Changes to a minibinder against DinB

The target was the damage-inducible protein DinB from Sphingobacteriaceae.

Target sequence: MSNPIEHLWLYNDWANKSVISTIKSQGSIIPPSCLRLMSHIVNAQIIWLSRLNGEKPYLGVWDEHSIMECEQYHNLASAGLGEKIKKHNDYDKYSIQYKNTKNDKFVNSIEEILLHTFNHGTYHRAQIATEMRKNGLEPVSTDYIVFVRKQH

Starting binder: RKIRVEFKDENGRVFPRLFGESESDIPSAVRILRVLLATSREARKAFEAMGFDPGSEEDLEAFLRR

The predicted pose of the binder on its target:
């Protein structure tokens, strides 16, 4: 029986790639809000990965990227998050300390950070899907169960 | 001119590939490389072991152009 956090990581990798591929296919007709939201997803994943590594992030939460840059940042984040997942099997026993932009200190377990990161991605991918439909475009489905079926 | 970035650790493992397709991609590739070096201690060690300074934009560009 496999690790649920590892399943979420595999799902997040697939889901981000699916959305990025869909945005690439739309070209210039993609709403700017979709690119802004995709940038936000990858920014947050890089920021949280930097915190897990004890490093200051080099991206702002709302920095804007081209879709090709989003793909590169996604690949970096997914590889690094995957390494953390494979390195730890007791996620609730390891915590990190970090600061927000106001210099407030926080302590969270690795498990809390990974779950937040993947939930955050799911939340904003749903916003991208909404923005696409509002502009007459058909979003790709990124339901978790769709991913699970592809494993069969 | 195409730009490719490939790292291998001392055990021959391939890090995620970073590359640009042209000279106009160099500023973007520098930023992405900086993020990689900040988010992977193994990549930073490999970069430094090759004689490059992660804090030097000139070195980041030189690495990308090699």
């Amino acid at each position: 029986m496999s690790n649920p956090i590892e399943h979420l990581w595999l799902y997040n990798d697939w889901a981000n790639k699916s959305v990025i591929s869909t945005i690439k296919s739309q070209g210039s007709i993609i709403p700017p809000s979709c690119l802004r939201l995709m940038s936000h997803i990858v920014n947050a994943q890089i920021i949280w990965l930097s915190r897990l590594n004890g490093e200051k992030p080099y991206l702002g939460v709302w920095d804007e990227h081209s879709i090709m840059e989003c793909e590169q940042y996604h690949n970096l984040a997914s590889a690094g998050l995957g390494e953390k997942i494979k390195k730890h099997n007791d996620y609730d026993k390891y915590s990190i300390q970090y600061k927000n932009t106001k210099n407030d200190k926080f302590v969270n377990s690795i498990e809390e950070i990974l779950l937040h990161t993947f939930n955050h991605g799911t939340y904003h991918r749903a916003q991208i899907a909404t923005e696409m439909r509002k502009n007459g475009l058909e979003p790709v489905s990124t339901d978790y169960i769709v991913f699970v079926r592809k494993q069969h | 001119r195409k730009i490719r970035v490939e790292f291998k650790d001392e055990n021959g493992r391939v890090f995620p590939r970073l590359f640009g397709e042209s000279e106009s991609d160099i500023p973007s590739a520098v930023r992405i490389l900086r993020v990689l070096l900040a988010t992977s201690r193994e990549a930073r060690k490999a970069f430094e072991a090759m004689g490059f300074d992660p804090g030097s934009e000139e070195d980041l560009e030189a690495f990308l152009r090699r």

All structures and outcomes here were predicted by computation, and none was tested experimentally.

1. The first mutant changed the binder's Asn11 to Ser, at a loop position with no lasting target contact. It was predicted to bind about as well as the starting design, which remained the running best. The mutant could not be placed reliably on the target, so its contacts offered no explanation.

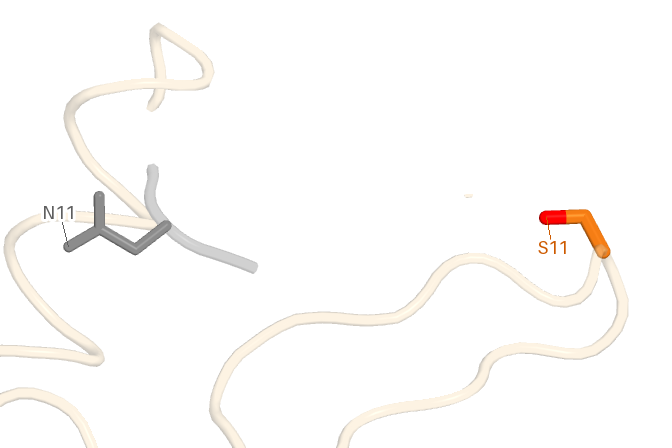
Asn11 to Ser, overlaid on the earlier pose, with the old side chain gray, the new one orange and no target residue (blue elsewhere) close enough to draw. Only one of the repeated predictions is pictured each time, with dashes for its possible hydrogen bonds; some don't hold up in repeat predictions, and the text doesn't count them.

2. Two binder changes came together: Thr39 to Leu in helix 1 and Glu42 to Arg in helix 2. Thr39 had touched the target's Leu49 and made a backbone hydrogen bond to Asn53, while Glu42 sat near the like-charged Glu83. Once both were introduced, the modelled interaction stayed about as strong, and neither was kept. Leu39 added contacts with the target's Ile46 and Ser50, and Arg42 paired with Glu83. The binder's Val35 lost the target's Leu76, perhaps offsetting these gains.

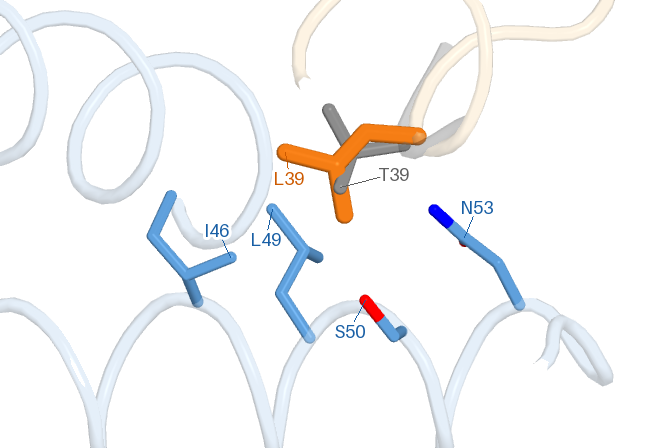
Thr39 to Leu, with target Ile46, Leu49, Ser50 and Asn53.

3. In binder strand 2, Pro16 to Tyr replaced a residue resting on the target's Leu76. With it included, the binder was expected to outbind the running best, and the change was carried forward. Tyr16 kept Leu76, reached the target's Asn75 and hydrogen-bonded to the backbone of Gln72. Its ring probably covered more surface while positioning the hydroxyl for that bond.

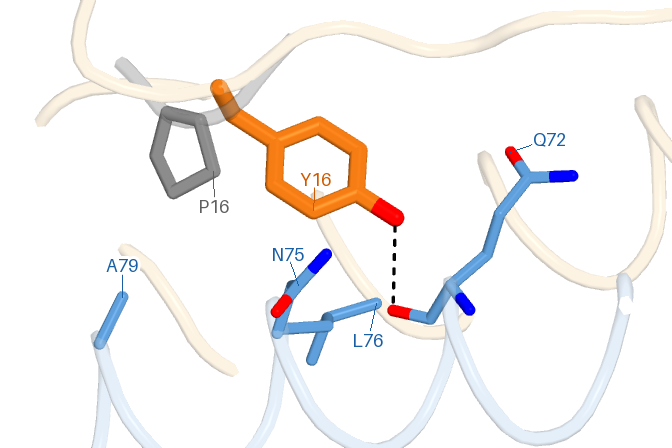
Pro16 to Tyr, with target Gln72, Asn75 and Leu76.

4. Binder helix 1 then received Leu36 to Val and Ala38 to Ile, where the old residues touched the target's Leu76 and Tyr58, respectively. The running best remained the better predicted binder. No dependable pose emerged. Both new side chains branch close to the backbone, which helices tend to disfavor, but neither could be blamed alone.

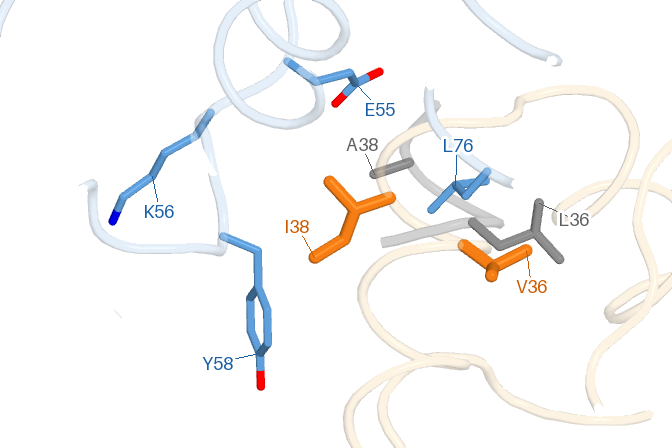
Leu36 to Val and Ala38 to Ile, with target Glu55, Lys56, Tyr58 and Leu76.

5. Leu36 to Ile, on its own, reshaped the binder's contact with the target's Leu76. This mutant was computed to be a worse binder than the running best. Its placement was uncertain, but the two side chains are equally large, so shape or helix preference probably mattered.

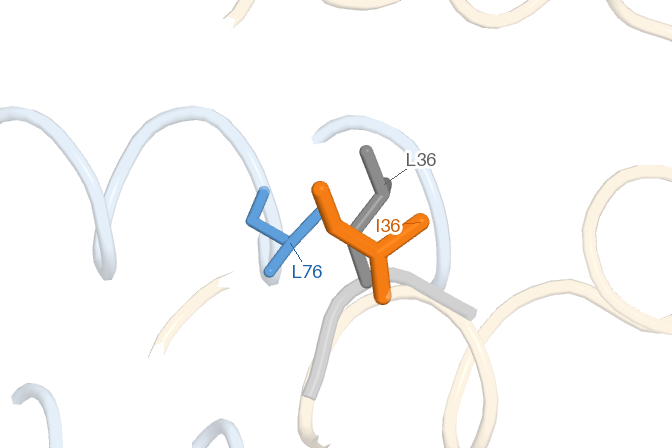
Leu36 to Ile, with target Leu76.

6. Tyr16 to Ser was paired with Ile32 to Tyr in binder helix 1. Tyr16 had engaged the target's Gln72, Asn75 and Leu76, and Ile32 had lain against Gln72 and Tyr73. Once these were introduced, the predicted interaction weakened. No clear pose was found; losing the ring at 16 or crowding at 32 could have been responsible.

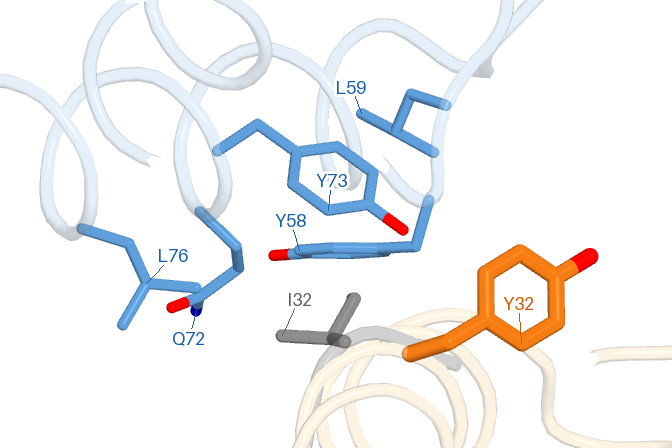
Ile32 to Tyr, with target Tyr58, Leu59, Gln72, Tyr73 and Leu76.

7. Thr39 to Asn altered the binder residue that touched the target's Leu49 and made a backbone hydrogen bond to Asn53. With it included, the binder was predicted to outbind the running best by far, and took its place. Asn39 retained Leu49 and hydrogen-bonded to Ser50 and Asn53. The binder's Arg31 and Ala38 also gained contact with the target's Leu59 and Glu55, respectively. An amide can both donate and accept hydrogen bonds, and probably suited this polar patch better than the shorter threonine or nonpolar leucine.

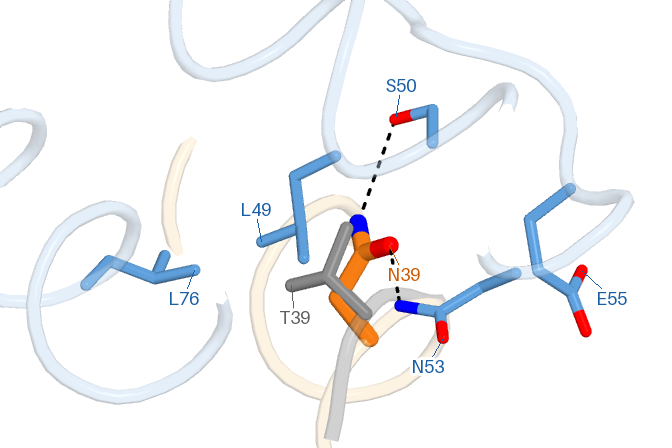
Thr39 to Asn, with target Leu49, Ser50 and Asn53.

8. Next came Leu18 to Ile in binder strand 2 and Leu60 to Arg in helix 3. Leu18 had only grazed the target's Gln72, and Leu60 had no persistent contact. The running best was outperformed in the predictions, and both changes were kept. Neither position gained a partner, although packing appeared or returned between binder and target at Tyr16 with Asn75, Phe19 with Gln72, and Ser28 with Glu69. The benefit may have been indirect and could not be assigned to either change.

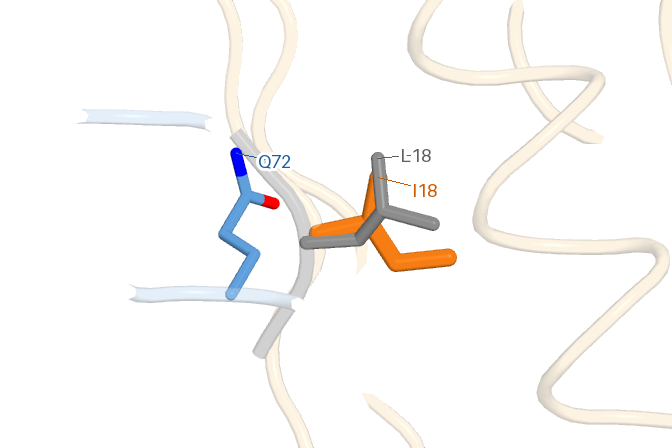
Leu18 to Ile, with target Gln72.

9. Lys45 to Ala shortened a residue in binder helix 2 that had no regular target partner. The mutant was predicted to be about as good a binder as the running best, and was not kept. Ala45 also lacked a partner, suggesting that this position contributed little.

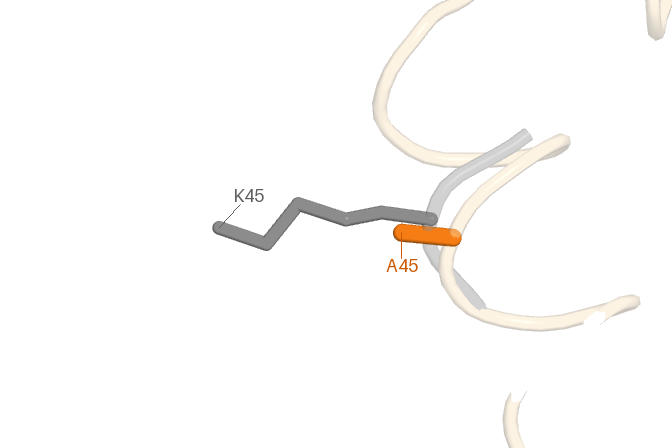
Lys45 to Ala, with no target residue close enough to draw.

10. Val35 to Thr placed a hydroxyl where binder helix 1 met the target's Ile46, Tyr73 and Leu76. Once it was introduced, the modelled interaction weakened. Thr35 lost Tyr73, and the binder's Ala38 lost the target's Tyr58. A polar group was probably costly in this hydrophobic patch.

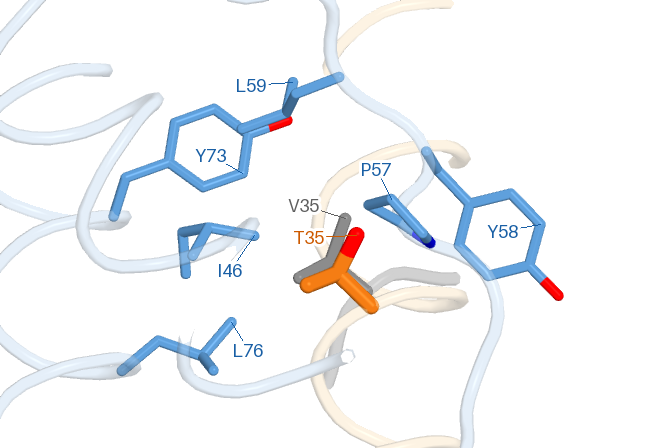
Val35 to Thr, with target Ile46, Tyr58, Tyr73 and Leu76.

11. Arg31 to Gln changed a residue in binder helix 1 that hydrogen-bonded to the target's Tyr58 backbone, lay against Leu59 and formed a salt bridge with Asp63. With it included, the binder was expected to fall far short of the running best. Gln31 kept only the hydrogen bond, suggesting that arginine's reach and positive charge mattered.

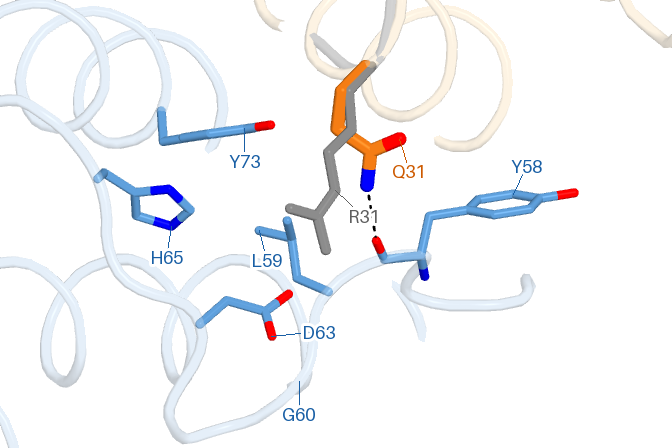
Arg31 to Gln, with target Tyr58, Leu59 and Asp63.

12. Leu36 to Phe enlarged the binder side chain beside the target's Leu76. The running best remained by far the better predicted binder. Phe36 still touched Leu76, but the binder's Arg31 exchanged the target's Leu59 and Asp63 for a salt bridge with Glu69, and its Phe19 stopped packing against Gln72. The bulkier ring may have shifted how the binder sat.

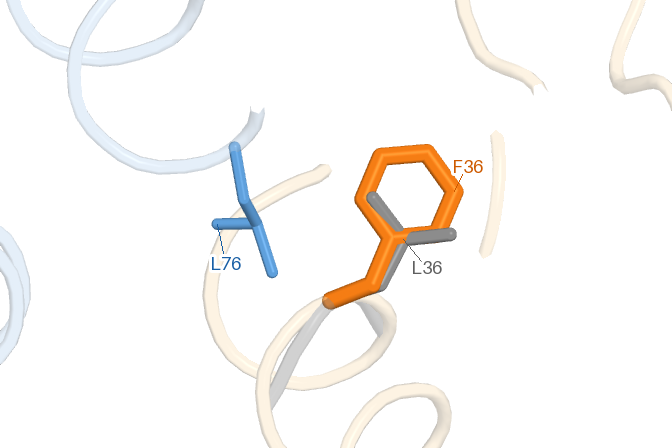
Leu36 to Phe, with target Leu76.

13. Val35 to Thr, at the binder's contact with target Ile46, Tyr73 and Leu76, was combined with Phe52 to Tyr, at a loop position without stable target contact. This mutant was computed to bind far worse than the running best. Its pose was unresolved. The loss exceeded that of Thr35 alone, so Tyr52 may have added a cost.

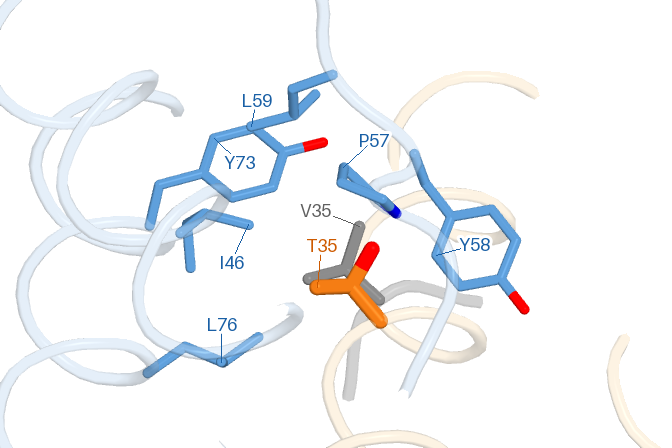
Val35 to Thr, with target Ile46, Tyr73 and Leu76.

14. The binder's Val35 to Thr, facing the same hydrophobic patch, was next joined by Lys45 to Ala, outside the contact surface. Once both were introduced, the predicted interaction weakened. Thr35 kept valine's partners this time, but the binder's Ala38 again lost the target's Tyr58, Arg31 lost Asp63, and Phe19 lost its packing against Gln72. Polarity at 35 therefore seemed a likelier cause than losing Tyr73.

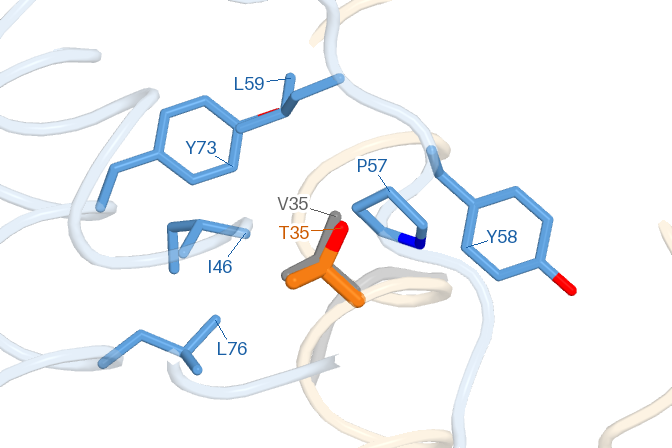
Val35 to Thr, with target Ile46, Tyr58, Tyr73 and Leu76.

15. Tyr16 to Met replaced the binder residue that covered the target's Asn75 and Leu76 and bonded to the Gln72 backbone. With it included, the binder was predicted to underperform the running best by a wide margin. No trustworthy pose emerged, but methionine lacks both the flat ring and the hydroxyl, a plausible explanation.

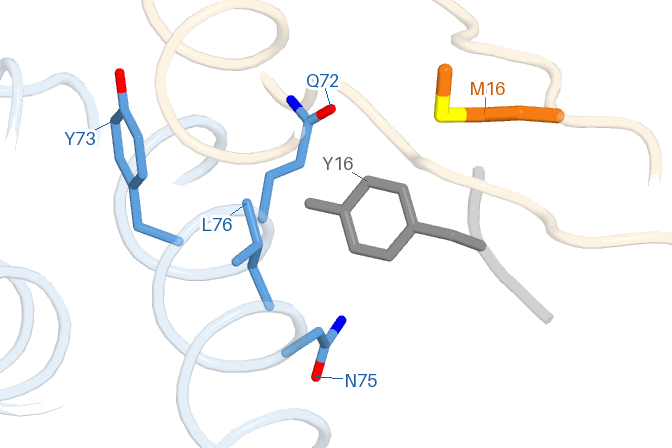
Tyr16 to Met, overlaid on the earlier pose, with target Gln72, Tyr73, Asn75 and Leu76.

16. Leu36 to Pro returned to the binder's helical contact with the target's Leu76. The running best stayed much the better binder in the predictions. The mutant's placement was uncertain, but proline cannot donate a backbone hydrogen bond and probably distorted helix 1.

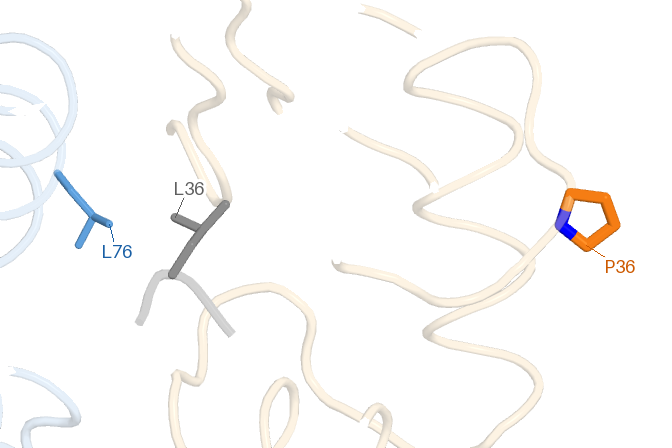
Leu36 to Pro, overlaid on the earlier pose, with target Leu76.

17. Val35 to Thr, again facing the target's Ile46, Tyr73 and Leu76, came with Phe63 to Val in binder helix 3, which had no consistent target partner. The mutant was a far worse predicted binder than the running best, with no settled pose. Removing the large ring may have disturbed the binder's own fold, compounding the cost of Thr35.

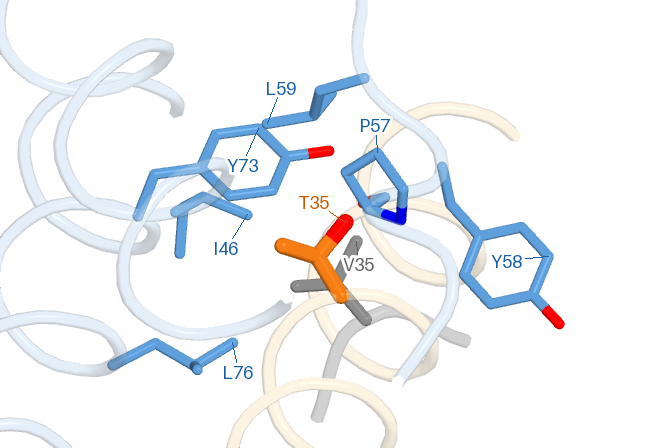
Val35 to Thr, overlaid on the earlier pose, with target Ile46, Tyr73 and Leu76.

18. Asn39 to Thr restored the binder's original residue where asparagine touched the target's Leu49 and hydrogen-bonded to Ser50 and Asn53. Once it was introduced, the modelled interaction weakened sharply. Thr39 held Leu49 and a backbone bond to Asn53 but lost Ser50. The binder's Arg31 also left the target's Leu59 and Asp63 for Glu69, suggesting that Asn39 helped position the whole helix.

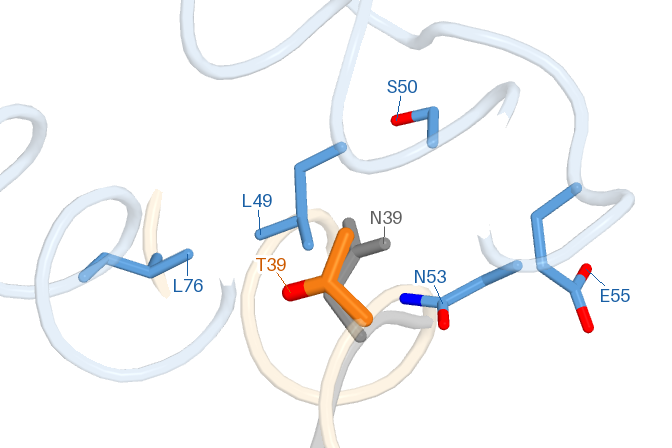
Asn39 to Thr, with target Leu49, Ser50 and Asn53.

The overall best was mutant 8, carrying Pro16 to Tyr, Leu18 to Ile, Thr39 to Asn and Leu60 to Arg. It had a confidently modelled interface and was predicted to bind far better than the starting design.

Final binder: RKIRVEFKDENGRVFYRIFGESESDIPSAVRILRVLLANSREARKAFEAMGFDPGSEEDREAFLRR

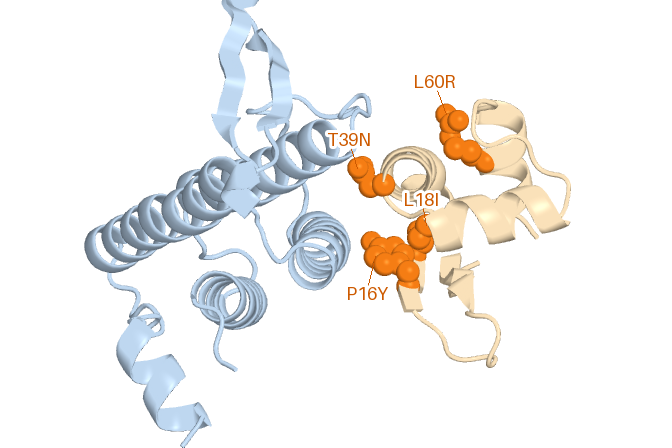
The final complex, with the target pale blue, the binder pale orange and side chains that differ from the start as orange spheres.

Against this target, the predictions favored a hydrophobic helix face flanked by polar anchors. The binder's Ile32, Val35 and Leu36 covered the patch around the target's Ile46, Tyr73 and Leu76, while its Arg34 and Ala38 rested against Tyr58. The preferred anchors were an amide at binder position 39 for the target's Ser50 and Asn53, a long, positive arginine at 31 for Leu59 and Asp63, and a tyrosine at 16 for Asn75, Leu76 and the Gln72 backbone. The predictions disfavored a hydroxyl at 35, a shorter neutral residue at 31, giving up Tyr16 or Asn39, and replacing Leu36 with isoleucine, phenylalanine or proline.